# Mutating a minibinder against a DUF1364 family protein

The target is a DUF1364 family protein from Betaproteobacteria.

Target sequence: MTFRSRSLLDLAHRVTECQVRIPGVCAGHSDHGCEPAHSNQQRHGKGMGHKAADCFHAAACHACHAELDQGSRLTKEERRDYWQAAHERTLQLYFENGWLKVAA

Starting binder sequence: QDPNALVISLAQMQAMIDLVEDELEDERRDLRAAKKNRASARRRVEQVERLLRFLRRVFREAERAAA

In silico complex, binder last:
Amino acid sequence: MTFRSRSLLDLAHRVTECQVRIPGVCAGHSDHGCEPAHSNQQRHGKGMGHKAADCFHAAACHACHAELDQGSRLTKEERRDYWQAAHERTLQLYFENGWLKVAA
Amino acid sequence: QDPNALVISLAQMQAMIDLVEDELEDERRDLRAAKKNRASARRRVEQVERLLRFLRRVFREAERAAA
Repeated sequence: MTFRSRSLLDLAHRVTECQVRIPGVCAGHSDHGCEPAHSNQQRHGKGMGHKAADCFHAAACHACHAELDQGSRLTKEERRDYWQAAHERTLQLYFENGWLKVAA
Repeated sequence: QDPNALVISLAQMQAMIDLVEDELEDERRDLRAAKKNRASARRRVEQVERLLRFLRRVFREAERAAA
């Protein structure tokens, strides 16, 4: 079963500082907000014509998002490392800023 | 106090935690199987463990507030 929430993905647009931060690629700050960069790992639901579960995304500037999906500057392991760190920071950021809350 | 906050249910939060728990199991398997880049594999496990602890704390706080 995949986890899908368009509203969750939309939270990435509220993040102005890229969380992926690939050196030489990253734009850093995005006045227009970051994009939700889904995981490219099959264990997160990625497969034939399917994106990973929506909770498995990271807030990325356009340049880092493109590098993760289509770039050749990093090895597979490096892309995975950058994405995983960014994913952790992204979800923490959503809760810490009060953009994502659990109903009491 | 954000009027545009996304509010999810305890059940939705549990579903997210379940997915992250599955991720942790997979990352731990990768670490056990790693023959090179073990430091990187260990960092990934540690990152998921931190995230899971954080998410579980958020869940427990919401449960207490609902009680």

All structures, and all judgments of whether a mutation strengthens, weakens or maintains binding, come from computation rather than measurement.

## 1. V7L

Binder V7 sits in the binder's strand and rests against target A103. With leucine there, predicted binding is about the same. The longer side chain contacts target K101 instead, apparently an even trade, and the starting sequence remains the working design.

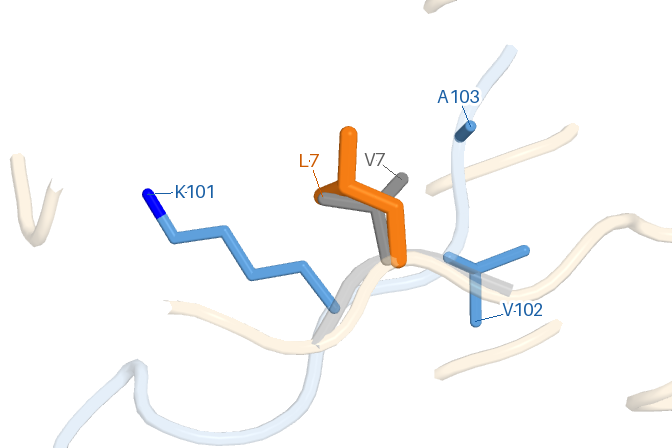
V7L beside target K101, V102 and A103, with the old side chain in gray, the new one in orange and target residues in blue. The close-ups each come from a single predicted structure, whose polar contacts are dashed; only those that persist from model to model count as bonds in the text.

## 2. A15L

Binder A15, in the first helix, only grazes target F3. The leucine mutant is predicted to bind more tightly and becomes the working design. L15 packs against target M1 and F3, and binder V20 picks up a contact with target F56. The likely reason is that leucine covers hydrophobic surface at the target's N-terminus that a methyl group can hardly reach.

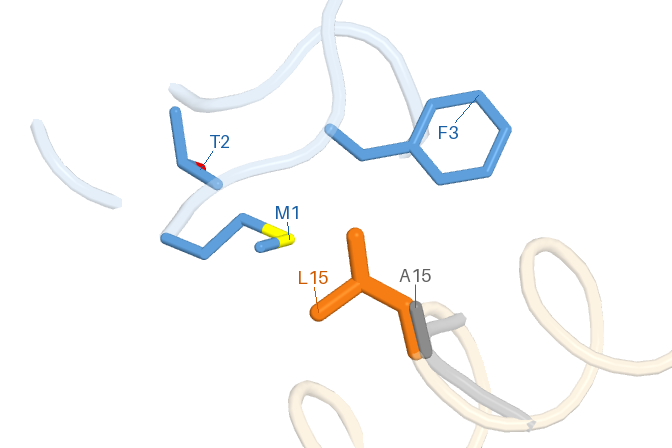
A15L with target M1, T2 and F3.

## 3. S9A+R50Q

Binder S9, in a loop, lightly brushes target V102 and A103. Binder R50, in the second helix, lies against target E88 and forms a salt bridge with it. Predicted binding is far weaker for this mutant, and no reliable bound pose emerges. Neutral glutamine cannot keep the salt bridge, which is a plausible cause, but the loop mutation may also contribute. Neither is kept.

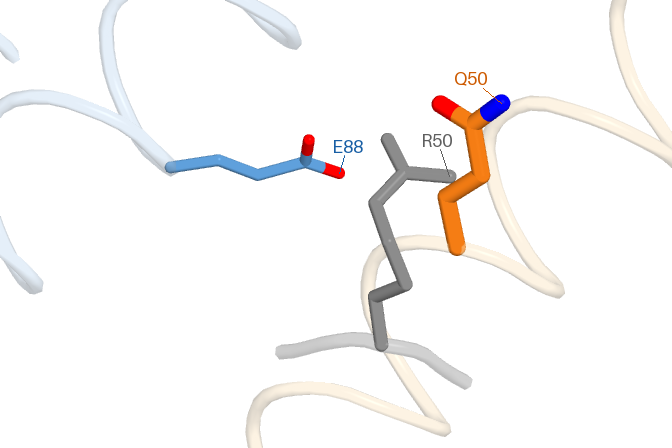
R50Q with target E88.

## 4. E27Y+D30N

Both positions lie in the binder's first helix, where E27 makes salt bridges with target R43 and R80, and D30 with target R43. The mutant comes out ahead in the prediction, and both mutations join A15L in the working design.

Y27 hydrogen-bonds to target Q41 and Q84 and packs against R43 and Q84, while N30 hardly reaches R43. Binder E23 gains a hydrogen bond to target Q84 and contact with F56, and binder L19 now meets target F3. Tyrosine's ring and hydroxyl may offer more than the salt bridges did, since charged groups pay heavily to shed water. Still, the credit belongs to the pair, as neither mutation is tested alone.

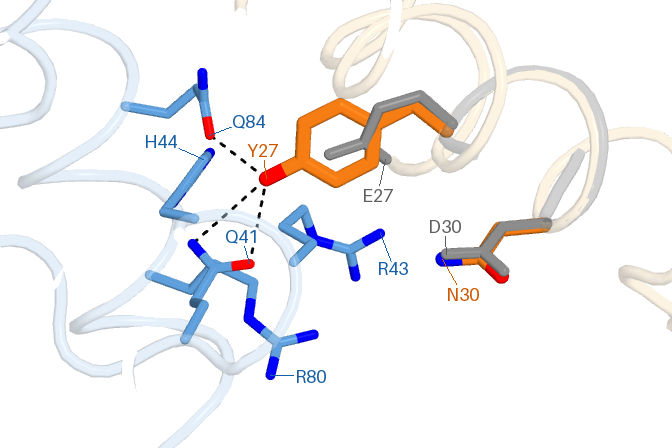
E27Y+D30N among target Q41, R43, H44, R80 and Q84.

## 5. Q1R

Q1, at the binder's N-terminus, has only marginal contact with target K101. Arginine leaves predicted binding essentially unchanged and is not adopted. R1 finds no stable partner on the target, so this end of the chain probably contributes little.

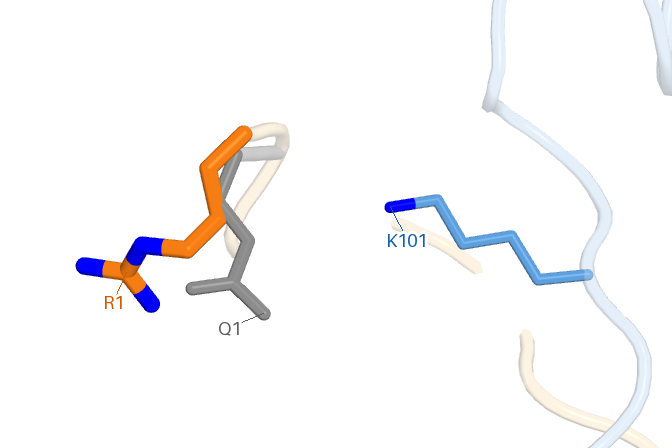
Q1R with target K101.

## 6. I8D+N30Q

Binder I8 packs against target L100 and V102 while its backbone hydrogen-bonds to K101 and A103, pairing the binder's strand with the target's. Binder N30 just skims target R43. Together the mutations are expected to reduce affinity sharply, and they are dropped. The binder can no longer be placed with confidence, so there are no new contacts to read. Aspartate is the likelier culprit, because it would put a charge against hydrophobic side chains.

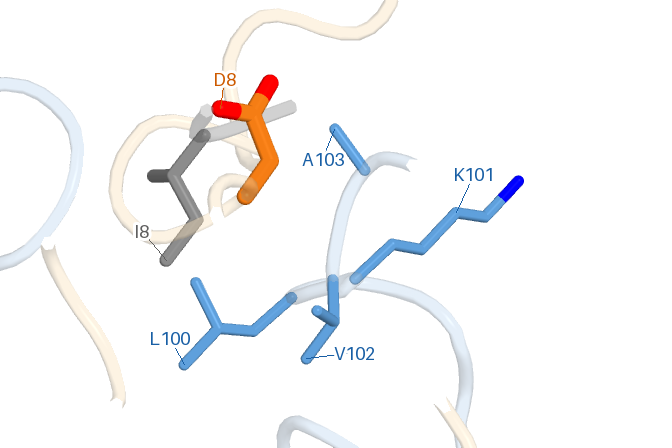
I8D with target L100, K101, V102 and A103.

## 7. I8D+L10M

The same mutation of binder I8 now accompanies one at L10, a first-helix residue that touches target V102. This mutant is predicted to bind far worse than the working design, again without a trustworthy pose. Two large losses sharing I8D strengthen the inference that position 8 needs a nonpolar side chain, although neither isolates it.

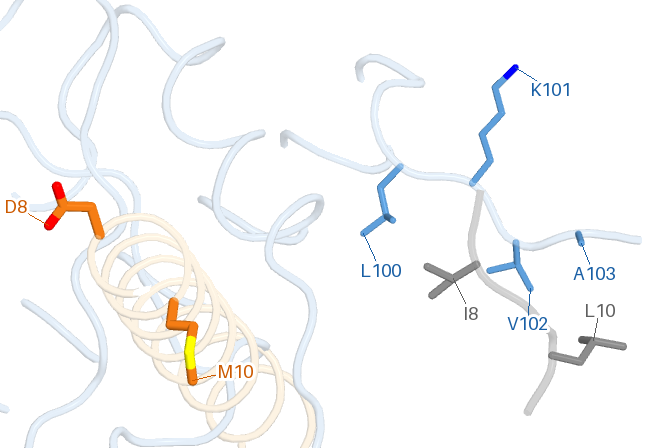
I8D+L10M laid onto the earlier design's pose, with target L100, K101, V102 and A103.

## 8. L6M+F54I

L6, in the binder's strand, nestles among target S7, L8, L11 and L100 and makes backbone hydrogen bonds with W99 and K101. Binder F54, in the second helix, lies against target Q92 and F95. The mutant comes out far behind in the prediction.

Both new residues keep those partners. Elsewhere, binder L15, M16 and L19 all lose target F3, while binder E23 gains contact with target R43. The altered side-chain shapes may shift how the binder sits, though this mutant cannot show which mutation matters more.

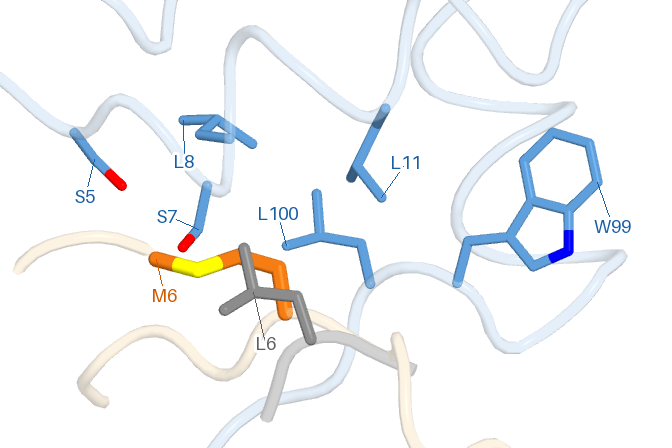
L6M with target S5, S7, L8, L11, W99 and L100.

## 9. A5P

Binder A5, in the loop just before the strand, contacts target W99 and K101. Proline makes no appreciable difference to predicted binding, so alanine stays. P5 retains K101, and binder D2 now touches W99. The loop seems able to accommodate proline's constrained backbone without profiting from it.

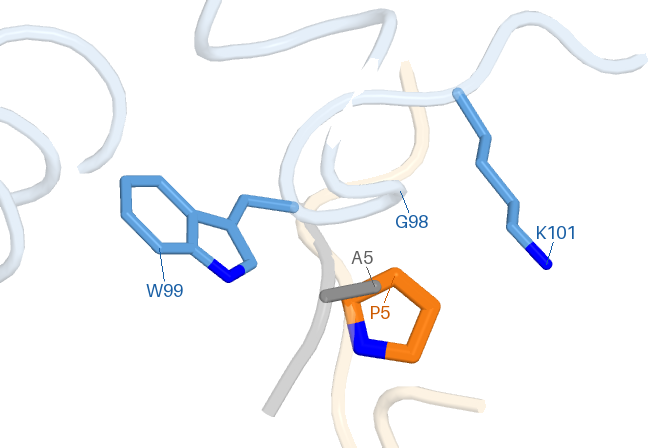
A5P near target G98, W99 and K101.

## 10. L6A+F54R

This mutant shortens binder L6, which touches target S7, L8, L11 and L100, and puts a charge at binder F54, beside target Q92 and F95. It is predicted to bind much more weakly.

Binder A6 keeps the backbone hydrogen bonds but loses L100, and R54 contacts F95 and E96 on the target. Binder L15, M16 and L19 lose target F3, which binder I8 now touches, and binder L10 gains contacts with target A103 and A104. Losing an aromatic partner for F95 may be costly, but that effect is entangled with L6A.

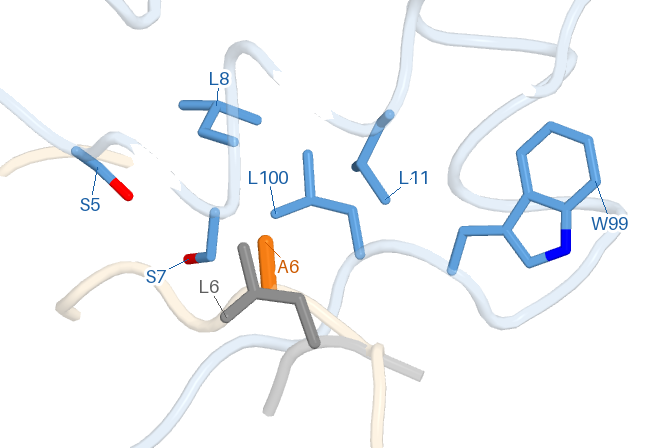
L6A with target S5, S7, L8, L11, W99 and L100.

## 11. F54I

Here binder F54, the neighbor of target Q92 and F95, changes alone. Predicted binding is weaker, and phenylalanine stays. I54 touches Q92 but no longer F95. Among other shifts, binder A5 loses target K101 and binder R44 loses a hydrogen bond to the backbone of target E77.

A flat aromatic ring probably fits here better than a short, branched side chain, even though both are hydrophobic. The loss is smaller than with L6M+F54I, suggesting that L6M adds a cost in that pair.

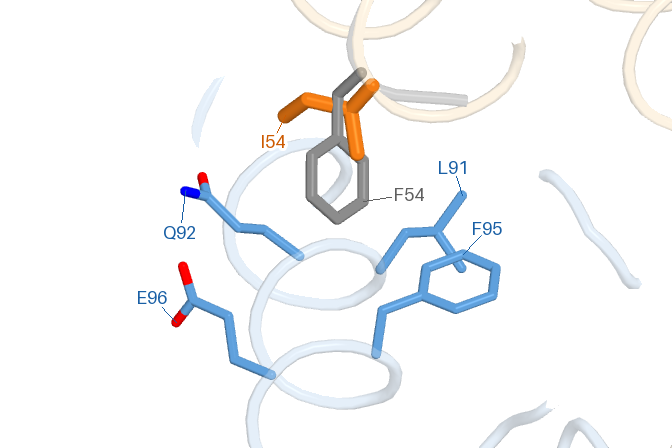
F54I against target L91, Q92, F95 and E96.

## 12. S9T

Binder S9 sits at the fringe of target V102 and A103. The threonine mutant comes out level in the prediction and is not carried forward. T9 makes the same glancing contacts, so its extra methyl group appears to find nothing useful. Because threonine keeps a hydroxyl, this does not settle whether S9A is harmless.

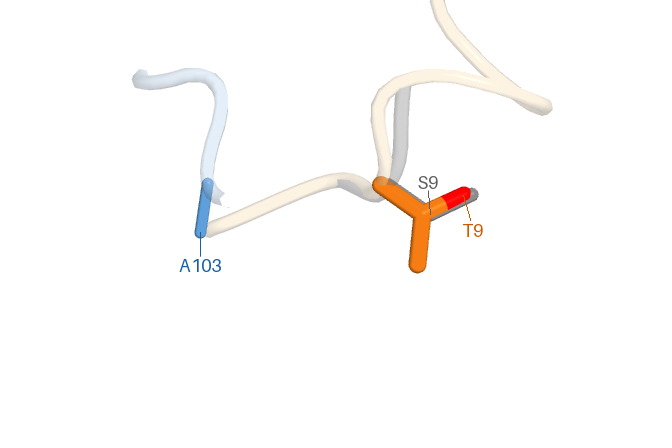
S9T next to target A103.

## 13. L15E+Q47F

Binder L15 covers target M1 and F3, while binder Q47, in the second helix, scarcely reaches target Q84, A85 and E88. The pair is expected to reduce affinity and is set aside.

E15 keeps F3 but loses M1. F47 packs against Q84 and A85, binder S40 gains a hydrogen bond to target D81, and binder E23 loses target F56. Given the result for A15L, placing a charge at position 15 probably explains some of the loss. The effect of Q47F alone remains unknown.

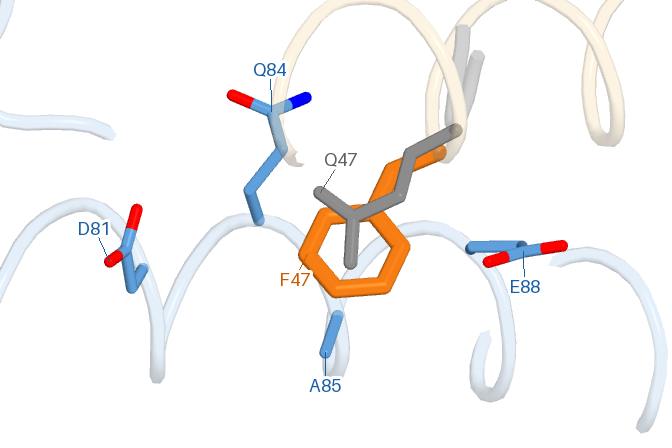
Q47F with target D81, Q84, A85 and E88.

## 14. L6A+V20F

Binder L6, next to target S7, L8, L11 and L100, is shortened again, and binder V20, which meets target F56 from the first helix, is enlarged. The prediction puts this mutant far behind the working design.

A6 loses L100, and F20 contacts target H87 instead of F56. Binder L15 loses target M1 and F3, and binder M16 also loses F3, although binder L10 and Q12 gain contacts. The ring may be too bulky for the space valine occupies.

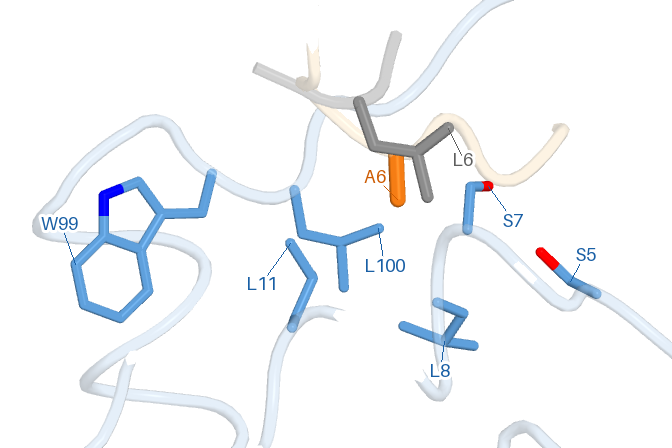
L6A, from L6A+V20F, with target S5, S7, L8, L11, W99 and L100.

## 15. L6A+V20L

The same strand mutation now comes with leucine in place of binder V20, the neighbor of target F56. Predicted binding is about equal to that of the working design, which stays as it is.

L20 keeps F56, while A6 loses target L8 and L100 but retains its backbone hydrogen bonds. L6A is thus tolerable in this pairing, which points toward F54R and V20F in mutants 10 and 14, unless V20L is offsetting a cost. Binder L15 and M16 lose target F3 here too, so those lost contacts alone do not explain the earlier large drops.

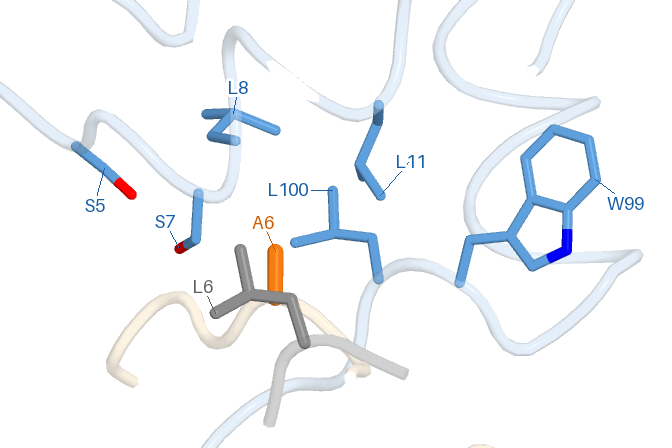
L6A, from L6A+V20L, with target S5, S7, L8, L11, W99 and L100.

## 16. E23D+Q47D

Binder E23, in the first helix, hydrogen-bonds to target H44 and Q84 and packs against H44 and F56. Binder Q47 only brushes target Q84, A85 and E88. With aspartate at both positions, the mutant is predicted to bind far worse and is not kept.

The shorter D23 holds on to H44 and F56 but loses Q84, and D47 brings a negative charge close to E88. Binder R44 also loses its hydrogen bond to the backbone of target E77. Lost reach and charge repulsion may both contribute.

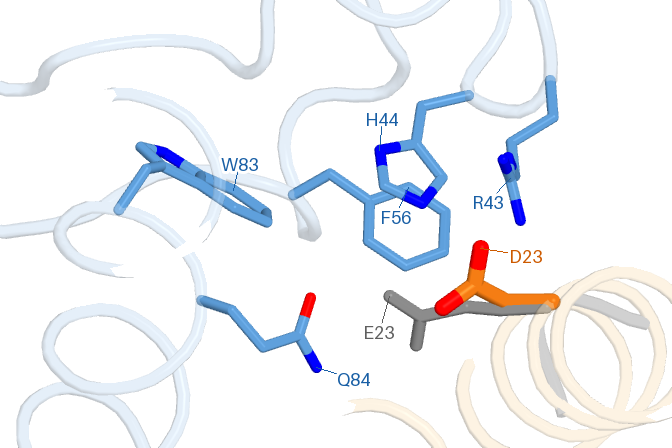
E23D among target R43, H44, F56, W83 and Q84.

## What this target wants from a binder

The best design overall is A15L+E27Y+D30N. It is predicted to bind far better than the start, with a confidently modelled interface.

Final binder sequence: QDPNALVISLAQMQLMIDLVEDELEDYRRNLRAAKKNRASARRRVEQVERLLRFLRRVFREAERAAA

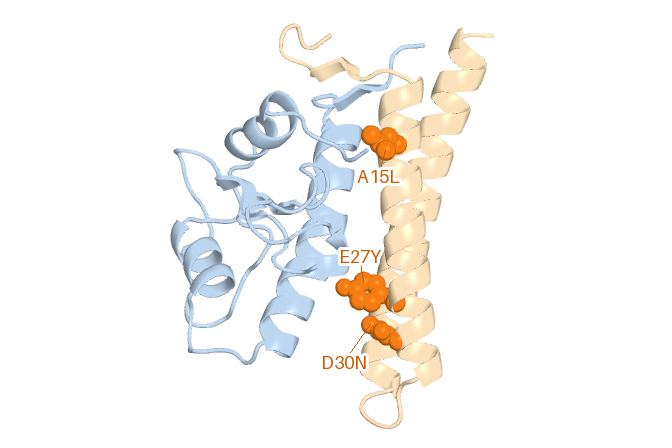
The final complex, with the target in pale blue, the binder in pale orange and side chains that differ from the start as orange spheres.

The predictions favor a binder strand whose positions 6 and 8 make backbone hydrogen bonds with target W99, K101 and A103. Position 8 appears to need a hydrophobic side chain against target L100 and V102. Leucine suits position 6, though alanine is tolerated alongside V20L.

Along the binder's first helix, they favor leucine at 15 against target M1 and F3, supported by binder M16 and L19, and an aliphatic residue at 20 against target F56. Polar contacts follow, with glutamate at 23 reaching target H44 and Q84, and tyrosine at 27, accompanied by asparagine at 30, engaging target Q41, R43 and Q84. On the second helix, they favor phenylalanine at 54 against target F95 and, less certainly, arginine at 50 opposite target E88.

The single mutations at binder positions 1, 5, 7 and 9 barely move predicted binding. The predictions argue directly against isoleucine at 54 and, from paired mutations only, against acidic residues at 8, 15 or 47, a bulky ring at 20, a shorter side chain at 23 and arginine at 54.